How can a small protein grip a surface where oily side chains lie among charged ones? Covering the oily groups is favorable, but any polar group stripped of water along the way needs a new partner. That was the problem posed by a site built of helices, strands and loops on our target, a bacterial TfoX N-terminal domain-containing protein.

The target sequence, possibly one domain of the full protein, was: MKRRKGCTEQKMFGGVCFMINGNMCVGPWKGSLIVRLAKEDHEKTQSLPHAKPMDITGRVMKGWARIEPAGISDDDDLKTWIDRAAKHARSLPAK

The starting design, a 65-residue minibinder, was: GPSLEERVLAILLEPAVDEPEVSRQVSSPEEARRLAEEAARRIRELGYNYRVFFDTDGRVRLRRN

The two are predicted to dock like this:
Amino acid sequence: MKRRKGCTEQKMFGGVCFMINGNMCVGPWKGSLIVRLAKEDHEKTQSLPHAKPMDITGRVMKGWARIEPAGISDDDDLKTWIDRAAKHARSLPAK
Amino acid sequence: GPSLEERVLAILLEPAVDEPEVSRQVSSPEEARRLAEEAARRIRELGYNYRVFFDTDGRVRLRRN
């Protein structure tokens, strides 16, 4: 059975949440991009330029990252982050 | 001008061999129609050539022409 899995349920991003196969993928947030990646990649992701911990909920969400505006100002850089998140979302069971 | 939301949407709708479907959850047929019309207008403004679809559980889908 499909269930709604949008941002409105969690209200984490205060707006639009983009999903792939029913799994959260990316969400714009105050000029930054929130991305969901694999938990095992958390430390690797934090070593990339402009990637910060996703902690706007009051704790660090392992696997998630907040990409600062400088890291997504170029469309090619933005596409790279989205492709990473989309690859992860596609690897998850469809809902 | 293109907001970050619009830039993200355009990239997610850009076709690739294994491009995933982009969808939004909607609660009614009327809401789905309004969102589809809005999405079609945004896609035209961004210069992308996509068609807007509805699926059977009320999701709005976009597919490259």

All structures and binding outcomes here were predictions, with no measurements behind them. Each trial mutated the best design so far, called the baseline. At the outset the binder could not be placed reliably on the target, so none of its residues had contacts we could trust.

## Trial 1: Arg7→Trp

The first mutation exchanged a flexible, positive side chain in the binder's first helix for a large aromatic one. Predicted affinity declined from the baseline. The variant had no reliable placement either, so contacts could not explain the loss, and Arg7 stayed.

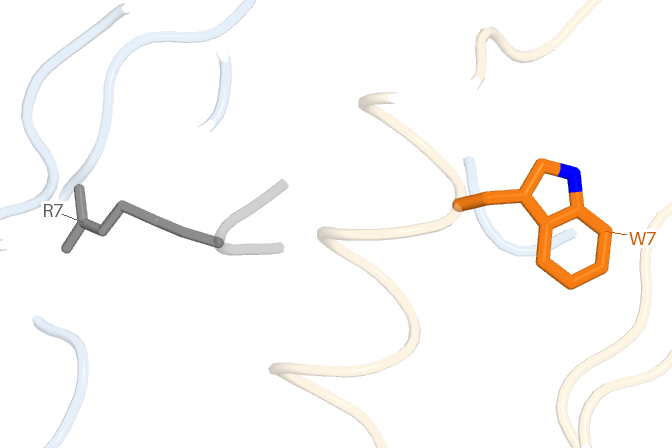
Arg7→Trp, with the old binder laid onto the new pose, the old side chain gray and the new one orange; target residues would be blue, but none is close enough to draw. The close-ups each come from a single predicted structure, whose polar contacts are dashed; only those that persist from model to model count as bonds in the text.

## Trial 2: Val8→Ile

Next door, Val8→Ile added one carbon to a branched side chain with no established partners. The modelled interaction was essentially unaffected. This variant did settle onto the target, with Ile8 against the target's Phe18, Pro28, Leu33 and Ile82. A plausible hydrophobic contact was thus no guarantee of a gain, and Val8 was kept.

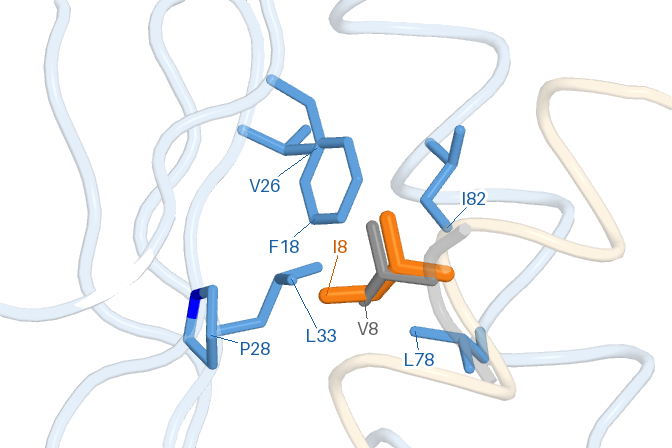
Val8→Ile among target residues Phe18, Val26, Pro28, Leu33, Leu78 and Ile82.

## Trial 3: Arg24→Tyr

In the binder's first strand, Arg24, whose contacts were unknown, gave way to a neutral aromatic residue. Introducing tyrosine was predicted to lower binding. Tyrosine generally suits strands, but the complex remained too uncertain to show why it fared badly here.

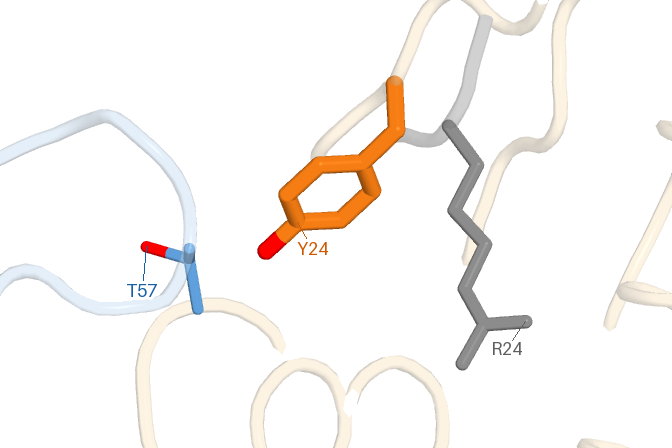
Arg24→Tyr near target Thr57, with the old binder laid onto the new pose.

## Trial 4: Glu5→Val, Ile11→Met and Glu14→Tyr

These mutations removed two negative charges from the binder's first helix and made one hydrophobic side chain more flexible. Computed binding worsened. The oilier helix found no definite resting place, and the loss could not be assigned to any one mutation. All three were dropped.

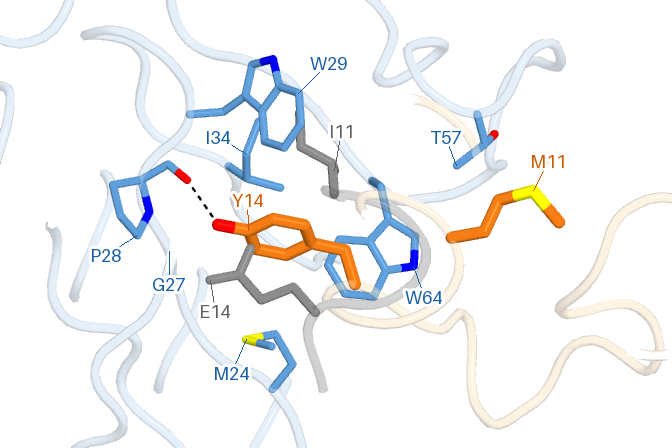
Glu14→Tyr and Ile11→Met, overlaid in the new pose, with target residues including Met24, Pro28, Trp29 and Trp64.

## Trial 5: Val17→Gly, Pro20→Glu and Arg24→Tyr

Here the strand tyrosine returned alongside two mutations in the preceding binder loop. Predicted affinity fell below the baseline, again without a dependable placement. Adding glycine and removing proline could have made the loop costlier to order, but the tyrosine had been unfavorable alone, so the loop was not necessarily at fault.

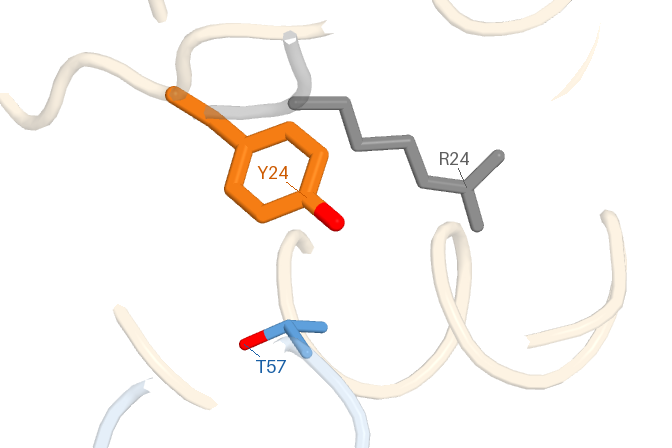
Arg24→Tyr beside target Thr57, with the old binder superimposed on the new pose.

## Trial 6: Asp57→Asn

In a later binder loop, Asp57→Asn removed a charge while preserving the side chain's size. The predicted interaction hardly changed. Asn57 made no lasting contact with the target, which fitted that indifference, and the baseline kept its aspartate.

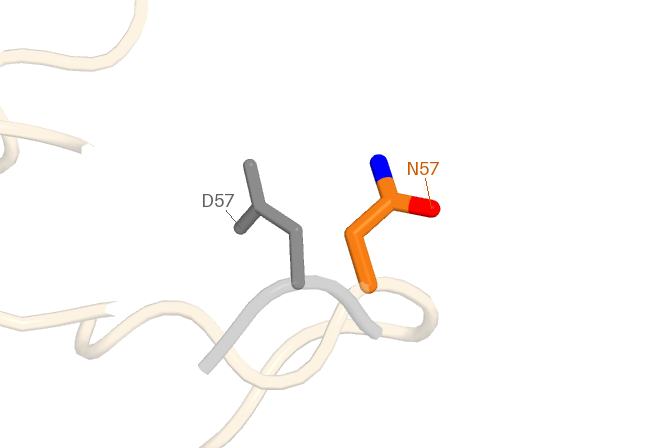
Asp57→Asn, overlaid in the new pose, with no target residue near enough to draw.

## Trial 7: Leu9→Asp

Back in the binder's first helix, a leucine with no assigned partner became a short, negative residue. Introducing aspartate weakened predicted binding. No trustworthy complex emerged, though general chemistry offered two possible reasons: aspartate is costly to bury, and it supports a helix less well than leucine.

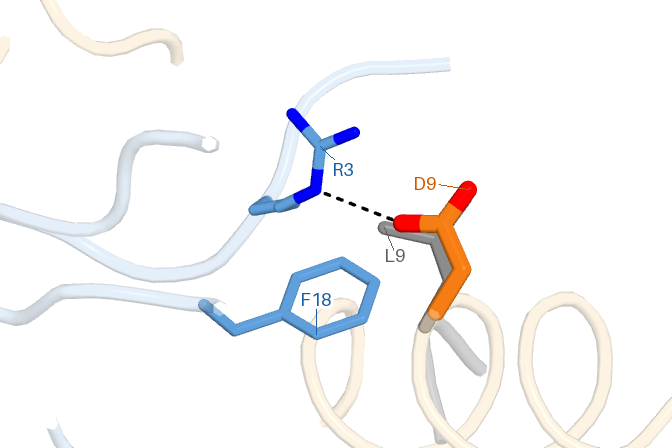
Leu9→Asp with target residues Arg3 and Phe18.

## Trial 8: Arg24→Lys

This mutation kept a long, positive side chain in the binder's first strand but changed its tip. Modelled binding held about level, and the placement stayed uncertain. Lysine seemed an adequate substitute for arginine, but the starting design remained the baseline.

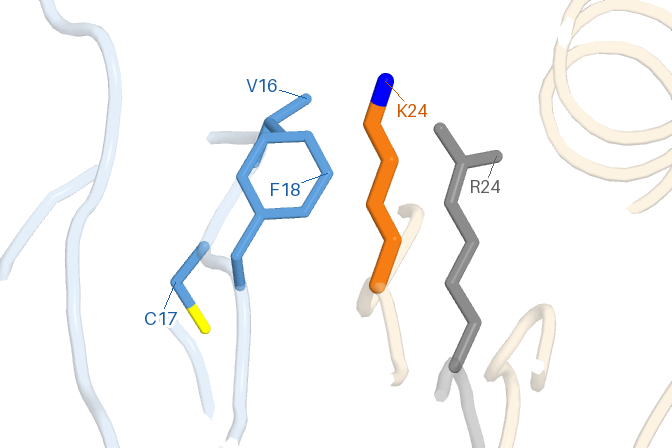
Arg24→Lys with target residues Val16, Cys17 and Phe18.

## Trial 9: Arg7→Gln, Asp18→Met and Arg59→Glu

Three binder charges changed together: two were neutralized, in the first helix and a loop, and one was reversed, in the third strand. The affinity prediction showed a decline. With no credible interface to inspect, the cause remained open, and the set was discarded.

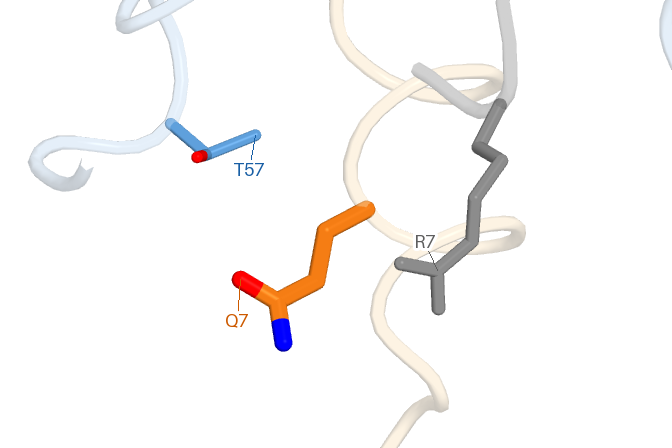
Arg7→Gln near target Thr57, with the old binder laid onto the new pose.

## Trial 10: Phe54→Ser

In the binder's second strand, a large aromatic residue with no known target partner became small and polar. The predicted interaction benefited, and this variant became the baseline.

The binder now had a definite placement, yet Ser54 itself made no consistent contact with the target. The effect was presumably indirect. Removing the ring might have adjusted the binder's own packing or disfavored a competing orientation, but the contacts did not settle the matter.

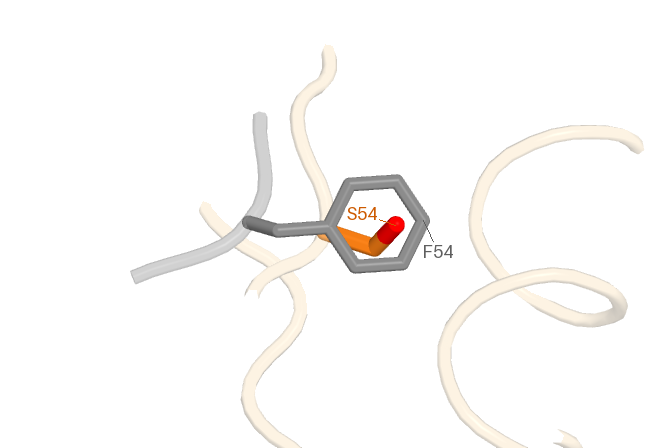
Phe54→Ser, overlaid in the new pose, with no target residue within drawing distance.

## Trial 11: Ile11→Ala, Arg24→Ile and Ser27→Leu

In the new baseline, the binder's helical Ile11 rested against the target's Leu78, Lys79 and Ile82. Its strand residue Arg24 lay on target Phe18, and its loop residue Ser27 just grazed target Gln10. Introducing the three mutations raised predicted binding, and all were carried forward.

Ala11 retained only the contact with Ile82, Ile24 still covered Phe18, and Leu27 made fuller contact with Gln10. The binder's Val26 also met target Val16. Isoleucine plausibly offered the aromatic ring a better hydrophobic neighbor while favoring the strand, and alanine may have eased crowding between the helices. None was tested alone, so the credit belonged to the group.

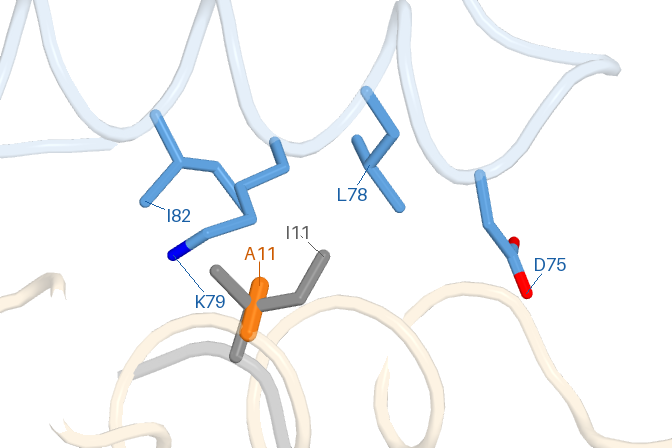
Ile11→Ala facing target residues Asp75, Leu78, Lys79 and Ile82.

## Trial 12: Leu9→Lys

The binder's Leu9 now sat against target Phe18, and this mutation gave it a longer chain with a positive tip. Predicted binding worsened sharply, and the binder lost its reliable placement. Both a negative and a positive residue had now done poorly here, suggesting that this position needed to present a nonpolar surface to the ring. Leucine stayed.

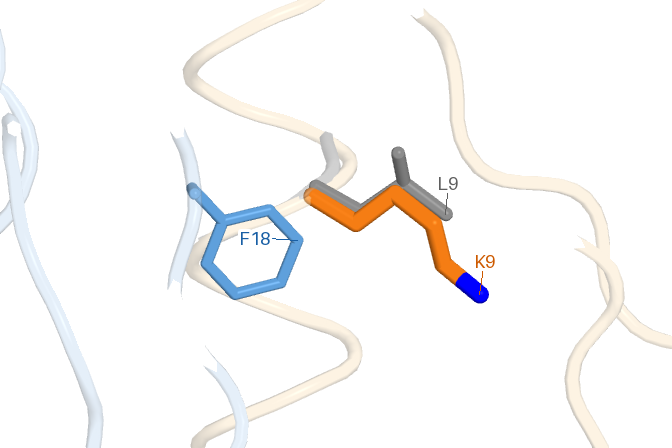
Leu9→Lys beside target Phe18.

## Trial 13: Pro15→Val

Near the end of the binder's first helix, Pro15 had no persistent contact with the target. With valine in its place, predicted affinity improved greatly, and the variant became the baseline.

Val15 nestled against the target's Lys79 and Asp83, and the changes spread further. Binder Leu12 reached target Ile20, while binder Glu19 and the backbone of Glu21 formed hydrogen bonds to target Asn21. Two contacts were lost, binder Leu4 with target Leu78 and binder Val26 with target Val16.

Why might one residue do so much? Proline restricts the backbone and lacks the amide hydrogen used in helical hydrogen bonds. Replacing it probably let the helix end and the following loop fit the target better, in addition to whatever valine's own packing supplied.

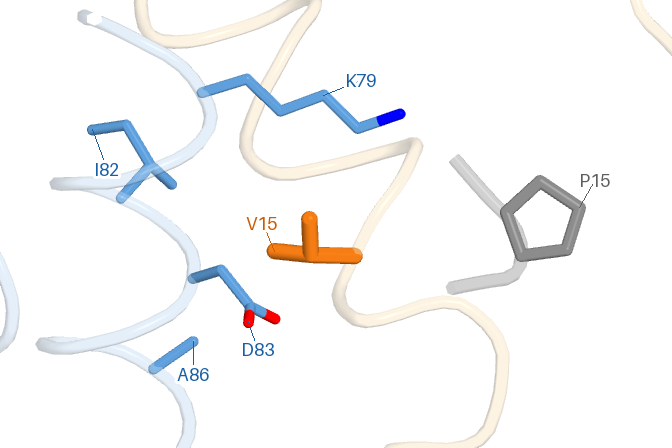
Pro15→Val, overlaid in the new pose, with target residues Lys79, Ile82, Asp83 and Ala86.

## Trial 14: Leu12→Thr

The binder's helical Leu12 touched three hydrophobic target residues, Phe18, Ile20 and Ile82. With the smaller, more polar threonine, the computed interaction was about the same.

Thr12 kept only Phe18, and binder Arg59 lost its contact with target Met19. The thinner packing did not explain the unchanged result, although neighboring residues may have been enough to hold the helix in place. The baseline retained leucine.

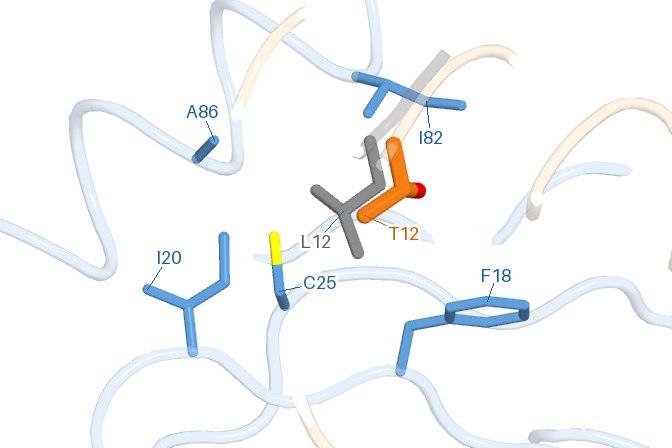
Leu12→Thr with target residues Phe18, Ile20, Cys25, Ile82 and Ala86.

## Trial 15: Gln25→Asp

In the binder's first strand, Gln25 leaned on target Gln10 and shared a backbone hydrogen bond with target Cys17. Introducing aspartate was predicted to lower binding severely.

The binder shifted, and Asp25 had no stable target contact. Farther away, binder Ala11 lost the packing it had by then made with target Lys79, binder Glu14 lost its salt bridge to that lysine, and binder Glu19 left target Ile20. Aspartate is short, charged and poorly suited to strands, so it probably disturbed the pairing that aligned the two proteins. Even a backbone bond can depend on the side chain. Gln25 was kept.

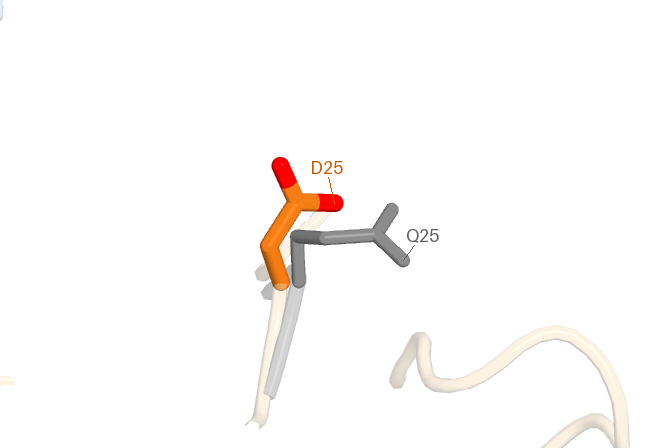
Gln25→Asp, with the old binder laid onto the new pose and no target residue close enough to show.

## Trial 16: Arg7→Val, Leu9→Ile and Glu14→Asp

All three positions lay in the binder's first helix. Arg7 hydrogen-bonded to the target backbone at Ile72 and Ser73, formed a salt bridge with Asp75 and lay along Leu78. Leu9 touched target Phe18, and Glu14 both packed and paired its charge with target Lys79. With these mutations, modelled binding worsened greatly, and the baseline stood.

Ile9 and Asp14 preserved their predecessors' contacts, whereas Val7 kept only Leu78. Binder Ala11 moved from target Lys79 to Leu78, binder Leu12 lost target Ile20, and binder Glu21 lost a backbone hydrogen bond to target Asn21. The loss of arginine's polar network was the most evident suspect. However, all three new residues favor helices less than the old ones, and the trial could not separate their effects.

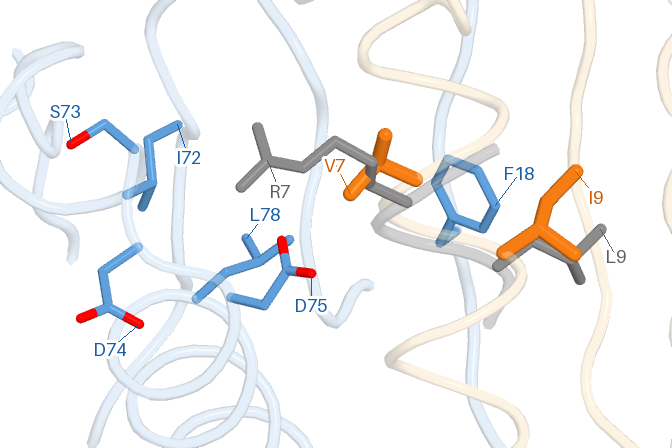
Arg7→Val and Leu9→Ile with target residues Phe18, Ile72, Ser73, Asp74, Asp75 and Leu78.

## What the predictions favored

The best design came from trial 13 and carried Ile11→Ala, Pro15→Val, Arg24→Ile, Ser27→Leu and Phe54→Ser. It was predicted to bind far better than the start, with a confidently modelled interface.

Its sequence was: GPSLEERVLAALLEVAVDEPEVSIQVLSPEEARRLAEEAARRIRELGYNYRVFSDTDGRVRLRRN

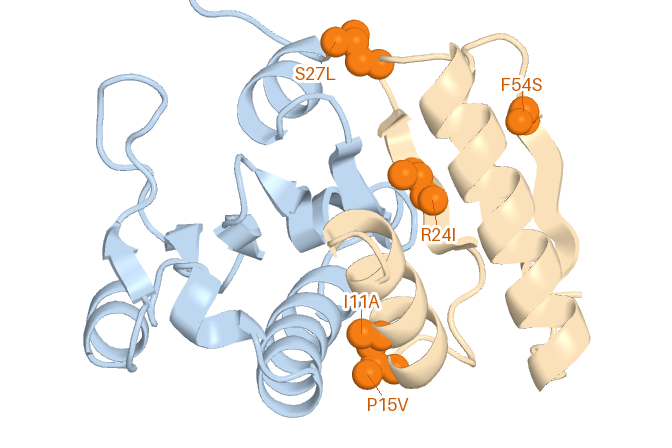
The whole final complex, with the target pale blue, the binder pale orange and the side chains that differ from the start as orange spheres.

The predictions favored a binder that presented a helix and a strand together. On the helix, nonpolar Val8, Leu9, Ala11 and Leu12 covered the target's patch of Phe18, Ile20 and Ile82, with Leu4 beside target Pro28 and Ile72. Position 8 tolerated isoleucine and position 12 threonine, while position 15 strongly preferred valine to proline. Around this core, long charged side chains met opposite charges: binder Arg7, Glu14 and Glu19 paired with target Asp75, Lys79 and Arg90, respectively.

Along the strand and the adjoining loop, binder residues 21, 23, 25 and 27 formed backbone hydrogen bonds with target Asn21, Met19, Cys17 and Gly15. The favored arrangement had glutamine at 25 and hydrophobic residues at 24 and 27, though those two had arrived as part of a group. Position 54 favored serine over phenylalanine, although the serine had no direct role in the interface.

The predictions argued against either charge at position 9, proline at 15, tyrosine at 24 and aspartate at 25. They also counselled keeping Arg7, since every variant that replaced it, alone or in company, fared worse.